Mutational analysis of a minibinder against an Alistipes dehydratase

The target is a beta-hydroxyacyl-ACP dehydratase from Alistipes.

Target sequence: MKLLNDFFSIVHSEDTPDGCGYTLRLNADHAIFQAHFPGNPITPGVCIIQIVSELLELQTQQKPELRNIANVKFLNILSPQEHPEVQAEIRLAADENGNYKIKAALKSGDTLFAQLSIRYADDSES

Starting binder sequence: NEEEFEALIDKFLKKYGPIFKEVLGMDEEELKKYLHRIAKNLSSYEFKQLFGGPPFDFEEEED

The predicted pose of the binder on its target:
């Protein structure tokens, strides 16, 4: 885990029928936010992808490797100053080849920040 | 286009490479490979969103 308990922390988690729901707290004082951007902290999309990867690692107890991003939409800017807590809804499915497909959404109340479809391998070699 | 992606990746690595290297534990070449993998199926617009959202302009970062 590279971001967990450093860039973000898990405040609450709930099991769902096809995945998990999380309440995350962003660390607004993190060096990434100082760099991106000074005086105007904005969560980089690459960090959102890494957060989803780490939540998947917790859920599966494995280190899945990202294969590609099938779809991504960043609908609103996620600022830790305006939204220090964010809800992550993760839906996990295996495809016909045993790879993982993740559908993730980050939101706060009625504000939707991101929707992601990411493919992961369950084999570290590929 | 591919030249646009390479330019965006190079700009990101120049400005933010050291901090992301420390946080992600990747050297510059590994981080570059990671960014290329992320970008594989994205439009240039979607790829720019990874760095802070639309319509982000890299030229105004010199202050």
């Amino acid at each position: 885990m590279k971001l967990l308990n450093d860039f973000f922390s898990i405040v609450h988690s709930e099991d769902t029928p096809d995945g998990c729901g999380y309440t995350l707290r962003l660390n607004a004082d993190h060096a990434i936010f100082q760099a991106h951007f000074p005086g105007n902290p904005i969560t980089p999309g690459v960090c959102i992808i890494q957060i989803v990867s780490e939540l998947l690692e917790l859920q599966t107890q494995q280190k899945p490797e990202l294969r590609n991003i099938a779809n991504v939409k960043f609908l609103n800017i996620l600022s830790p100053q305006e939204h220090p807590e964010v809800q992550a809804e993760i839906r996990l499915a295996a495809d016909e080849n045993g790879n993982y497909k993740i559908k993730a959404a980050l939101k706060s109340g009625d504000t939707l920040f991101a929707q992601l479809s990411i493919r992961y391998a369950d084999d570290s070699e590929s | 286009n591919e030249e646009e992606f390479e330019a965006l990746i190079d700009k990101f690595l120049k400005k933010y490479g050291p901090i992301f290297k420390e946080v992600l534990g990747m050297d510059e070449e590994e981080l570059k490979k990671y960014l290329h993998r992320i970008a594989k199926n994205l439009s240039s617009y979607e790829f720019k969103q990874l760095f802070g959202g639309p319509p982000f302009d890299f030229e105004e970062e010199e202050d």

All structures and binding changes described here are computational predictions rather than measurements.

Scoring L50V suggests much better binding to the target. In binder helix 3, L50 packs against target G45, V46 and F74, with backbone hydrogen bonds to the first two. V50 instead rests against target I49, V72 and F74, so a compact, branched side chain may fit this hydrophobic patch better. The variant becomes the current lead.

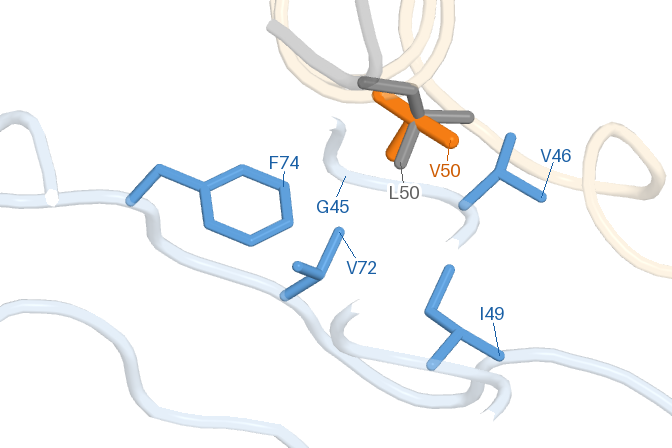
L50V with target G45, V46, I49, V72 and F74, showing the old side chain in gray, the new in orange and the target in blue. In every panel, a dashed line is a polar contact in that particular model; some don't hold up in repeat predictions, and the text doesn't count them.

The predicted affinity of the F20R, L42Q, Q49A variant falls far behind the current lead. Binder F20, L42 and Q49 pack against target I32 and C47, I69, and F74, respectively, but the variant cannot be placed reliably. Polar side chains facing nonpolar surface are a plausible cause, though no single mutation can be blamed.

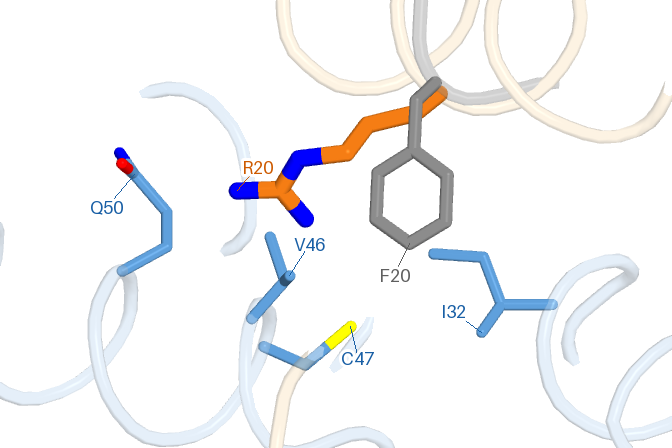
F20R, overlaid on the earlier pose, with target I32, V46, C47 and Q50.

For D57L, modelled binding is on par with the current lead. The loop aspartate lies against target F37, which leucine only grazes, so the added hydrophobicity apparently finds little to bury.

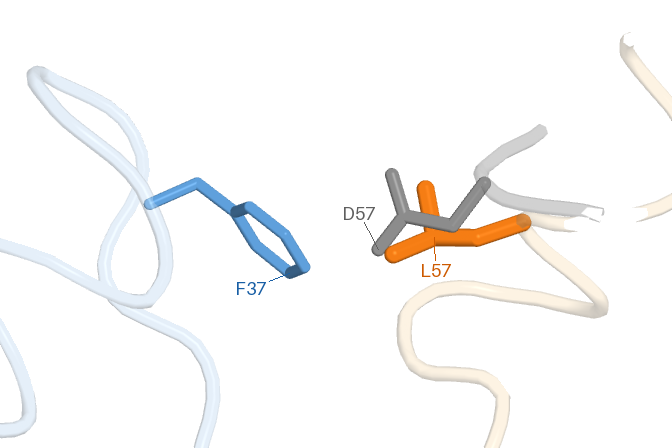
D57L beside target F37.

Evaluating V23T, R37M and F56M together suggests poorer binding. The pose shifts, and threonine in helix 1 only skims target H30 and I32, where valine packs. In helix 2, methionine trades the R37 salt bridge to target E65 for packing on target L66, N68 and I69. Neither residue at binder position 56 makes steady contact, and the individual effects remain unresolved.

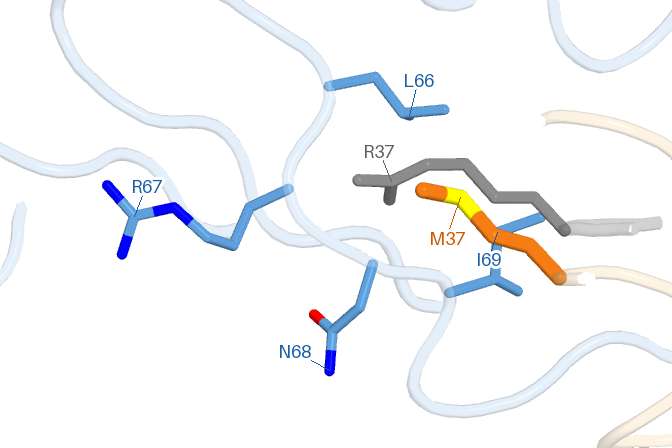
R37M with target L66, R67, N68 and I69, the old binder overlaid on the new pose.

The computed affinity of the I38K, E46F, F51Y variant comes out far behind. In the current lead, binder I38 packs on target I49 and L66, E46 on target V72, and F51 on target V46, whereas the variant has no dependable pose. Burying a lysine among aliphatic residues could be costly, but the two new aromatic side chains may also contribute.

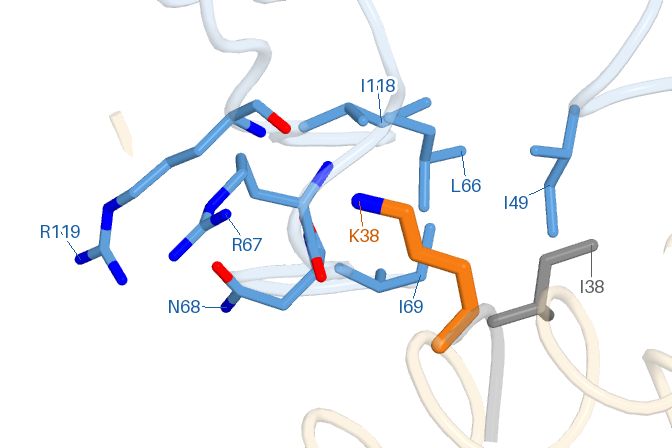
I38K, overlaid on the earlier pose, near target I49, L66 and I69.

With F20Y, predicted binding matches that of the current lead. Tyrosine preserves the packing of helix 1 against target I32 and C47 and adds a hydrogen bond to target H36. The ring seems to be what matters, since a hydroxyl pays a desolvation cost that can cancel its new bond.

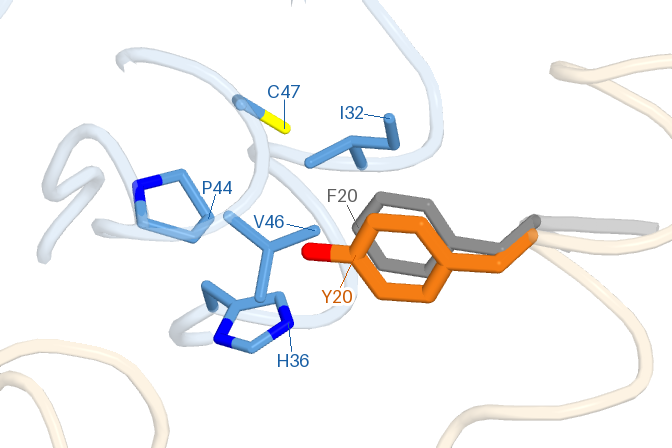
F20Y among target I32, H36, P44, V46 and C47.

Scoring D57M suggests essentially unchanged binding. Methionine gives up the contact with target F37 and forms no lasting replacement. Taken with D57L, this implies that the position contributes little, and aspartate stays.

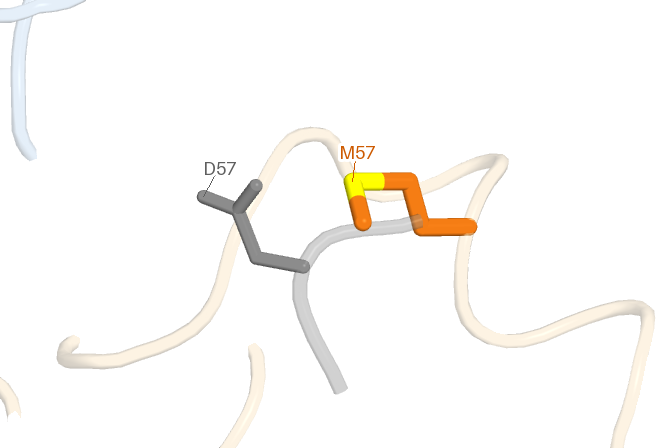
D57M, the old binder overlaid on the new pose, with no target residue near enough to draw.

The predicted affinity of the V23A, R37N, F51L variant comes out far ahead. Alanine keeps the contact with target I32 but not H30, and leucine only brushes target V46, against which F51 packs. Asparagine exchanges the salt bridge to target E65 for a hydrogen bond to the target L66 backbone. Binder K33 now pairs with E65, K40 bonds to the target R67 backbone, and N41 meets target N68. The smaller side chains may let helix 2 settle along this strand, although their separate contributions are unknown. All three mutations pass into the current lead.

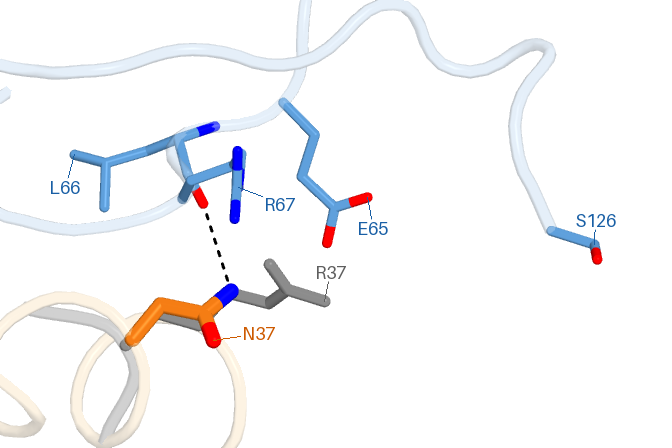
R37N with target E65, L66 and R67.

For Q49D, modelled binding is weaker than that of the current lead. Aspartate still touches target F74, but binder E46 leaves target V72, P54 leaves target P44, and G52 loses its backbone hydrogen bond to target G45. A short, charged side chain beside an aromatic ring may unsettle helix 3 and the following loop.

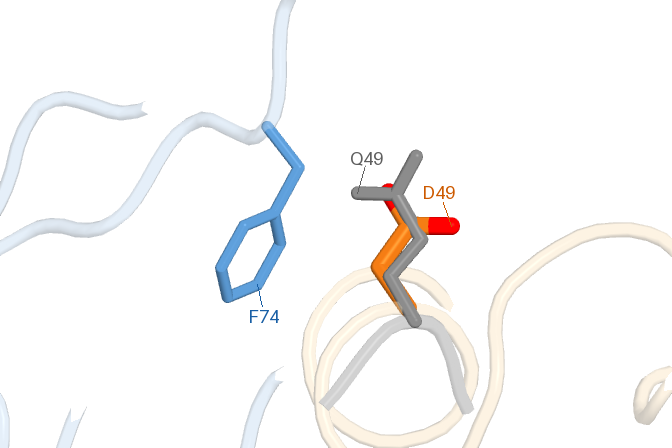
Q49D beside target F74.

Evaluating P54R also suggests poorer binding. The loop proline sits against target P44, G45 and F74, while arginine makes only glancing contacts nearby. The G52 backbone bond is again lost, as is the packing of binder F56 on target I77. Proline probably supplies both a snug nonpolar surface and the rigidity that positions the loop.

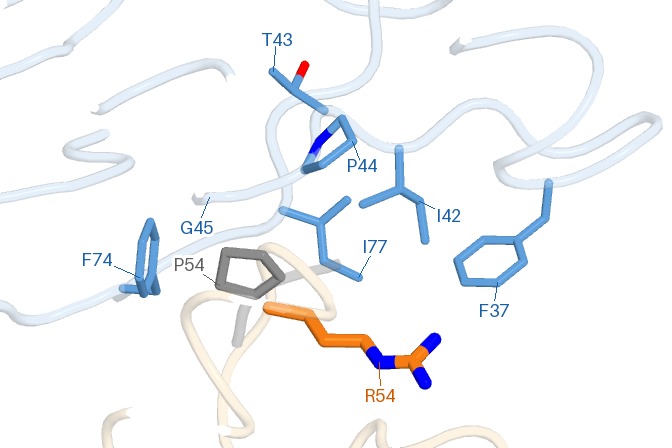
P54R near target F37, I42, P44, G45, F74 and I77.

The computed affinity of the L24Q, N37K, I38L variant falls far behind the current lead. In helix 1, glutamine keeps target L3, loses Q50, and hydrogen-bonds to target D6 and the K2 backbone. Lysine replaces the bond to the target L66 backbone with a salt bridge to target E65, and leucine adds packing on target V46 and I69. However, binder F20 loses target P44 and V46, so the new contacts may come at the expense of the central packing.

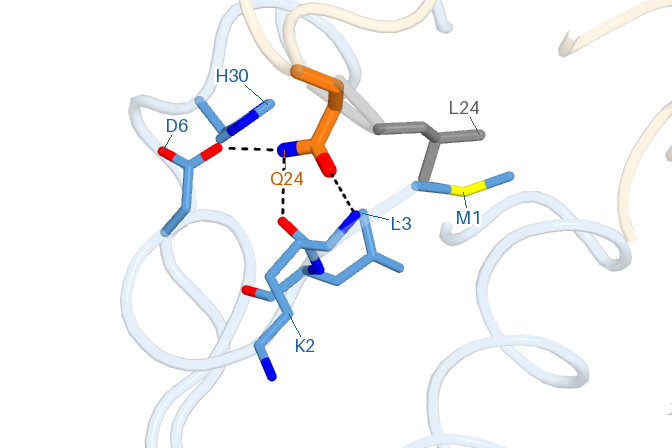
L24Q with target K2, L3 and D6, the old binder overlaid on the new pose.

With Y34F, Q49A and P55L combined, predicted binding is much weaker. Phenylalanine lacks the hydroxyl through which Y34, in helix 2, can bond to target Q50. Alanine retains target F74, but leucine loses the hold of P55 on target N76 and I77, and binder G52 and P54 both leave target G45. Either the missing bond or the loosened loop could be responsible.

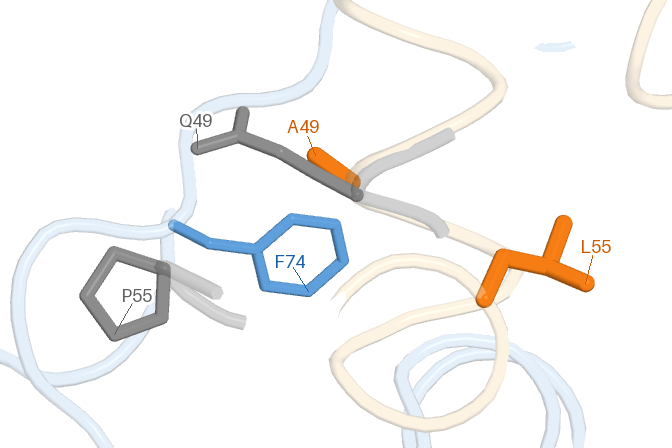
P55L and Q49A with target F74, the old binder overlaid on the new pose.

Scoring Y34V suggests much poorer binding. Valine makes no stable target contact, the hydrogen bond to target Q50 disappears, and binder L24 also parts from Q50. This single mutation points to the importance of tyrosine, without separating its reach from its hydroxyl.

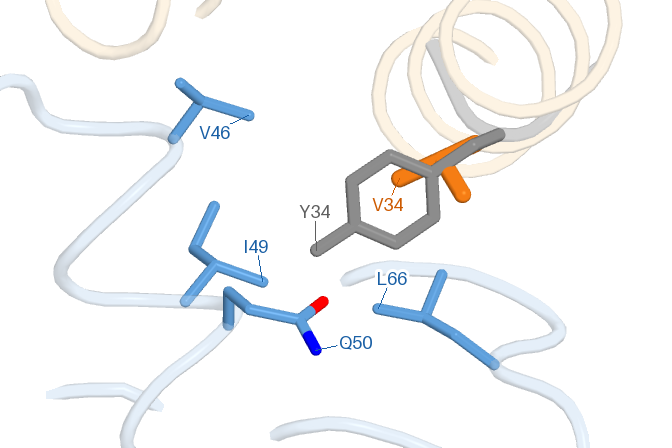
Y34V near target V46, I49, Q50 and L66.

The predicted affinity of the A23L, Y34M, L35F variant comes out far behind. Leucine at 23 contacts target L3 instead of I32, and phenylalanine at 35 packs more fully on target V46. Methionine merely grazes V46 and makes no bond to target Q50. The result is consistent with a need for Y34, though the added bulk may also matter.

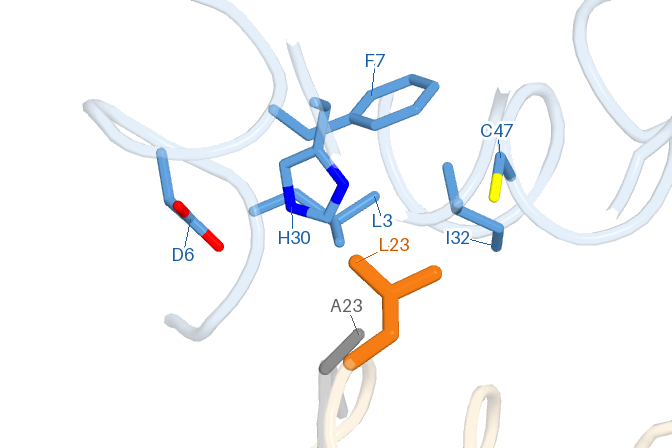
A23L near target L3, H30, I32 and C47.

For N41V, modelled binding is much weaker than that of the current lead. Just after helix 2, asparagine lies against target N68, whereas valine packs on target I69. Binder K33 loses its salt bridge to target E65, and N37 its bond to the target L66 backbone. The new hydrophobic contact appears to draw the helix out of register with the strand.

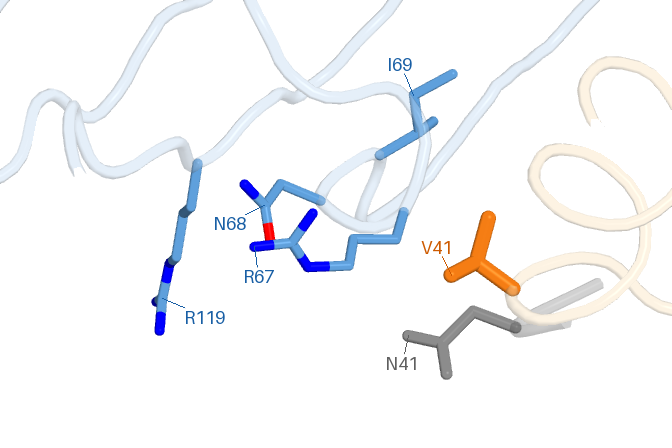
N41V with target R67, N68, I69 and R119.

Evaluating Y16E, E46Q and V50A together suggests much poorer binding. Both Y16 in helix 1 and its replacement pack on target H36, and glutamate adds a hydrogen bond to it. Glutamine stays on target V72 and bonds to its backbone. Alanine retains the backbone bonds that V50 makes to target G45 and V46 in the current lead, but loses the packing on target V46 and I49. The extra polar bonds may fail to offset an underfilled patch and a lost aromatic ring.

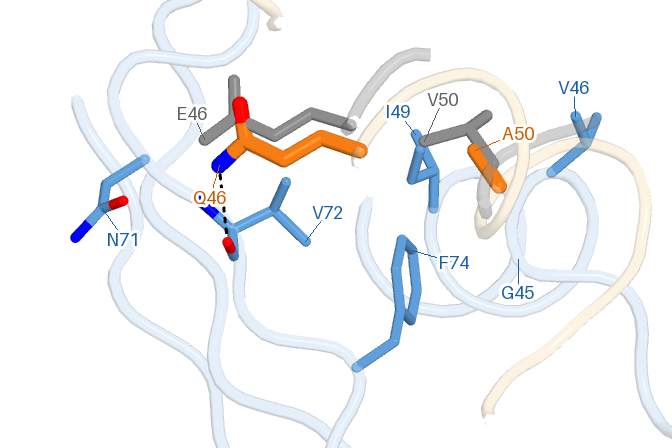
V50A and E46Q with target G45, V46, I49, V72 and F74.

The best design overall carries V23A, R37N, L50V and F51L. It has a confidently modelled interface and is predicted to bind far better than the starting binder.

Final binder sequence: NEEEFEALIDKFLKKYGPIFKEALGMDEEELKKYLHNIAKNLSSYEFKQVLGGPPFDFEEEED

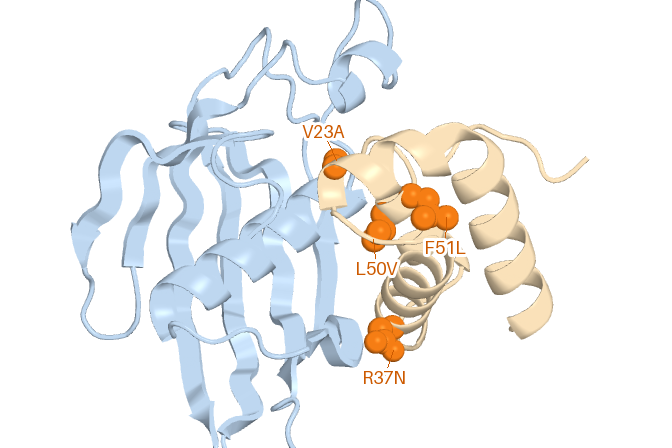
The final complex, with the target in pale blue, the binder in pale orange and the mutated side chains as orange spheres.

The predictions favor a closely fitted hydrophobic center. It comprises an aromatic ring at binder position 20 against target I32 and C47, valine at 50 against target V46, I49 and F74, and aliphatic residues at 24 and 38. Around it, they favor Y34 bonded to target Q50, and the polar K33, N37, K40 and N41 along target E65 to N68. Glutamine at 49 and proline at 54 appear to seat the binder's tail so that the G52 backbone can reach target G45. Smaller residues at 23 and 51 are supported only jointly with N37, while position 57 tolerates both substitutions tried.

The predictions disfavor aspartate at 49, arginine at 54, and valine at 34 or 41. Less certainly, since the evidence comes from combined mutations, they argue against charges in the hydrophobic center. New hydrogen bonds or salt bridges seem to offer little when they displace the existing packing.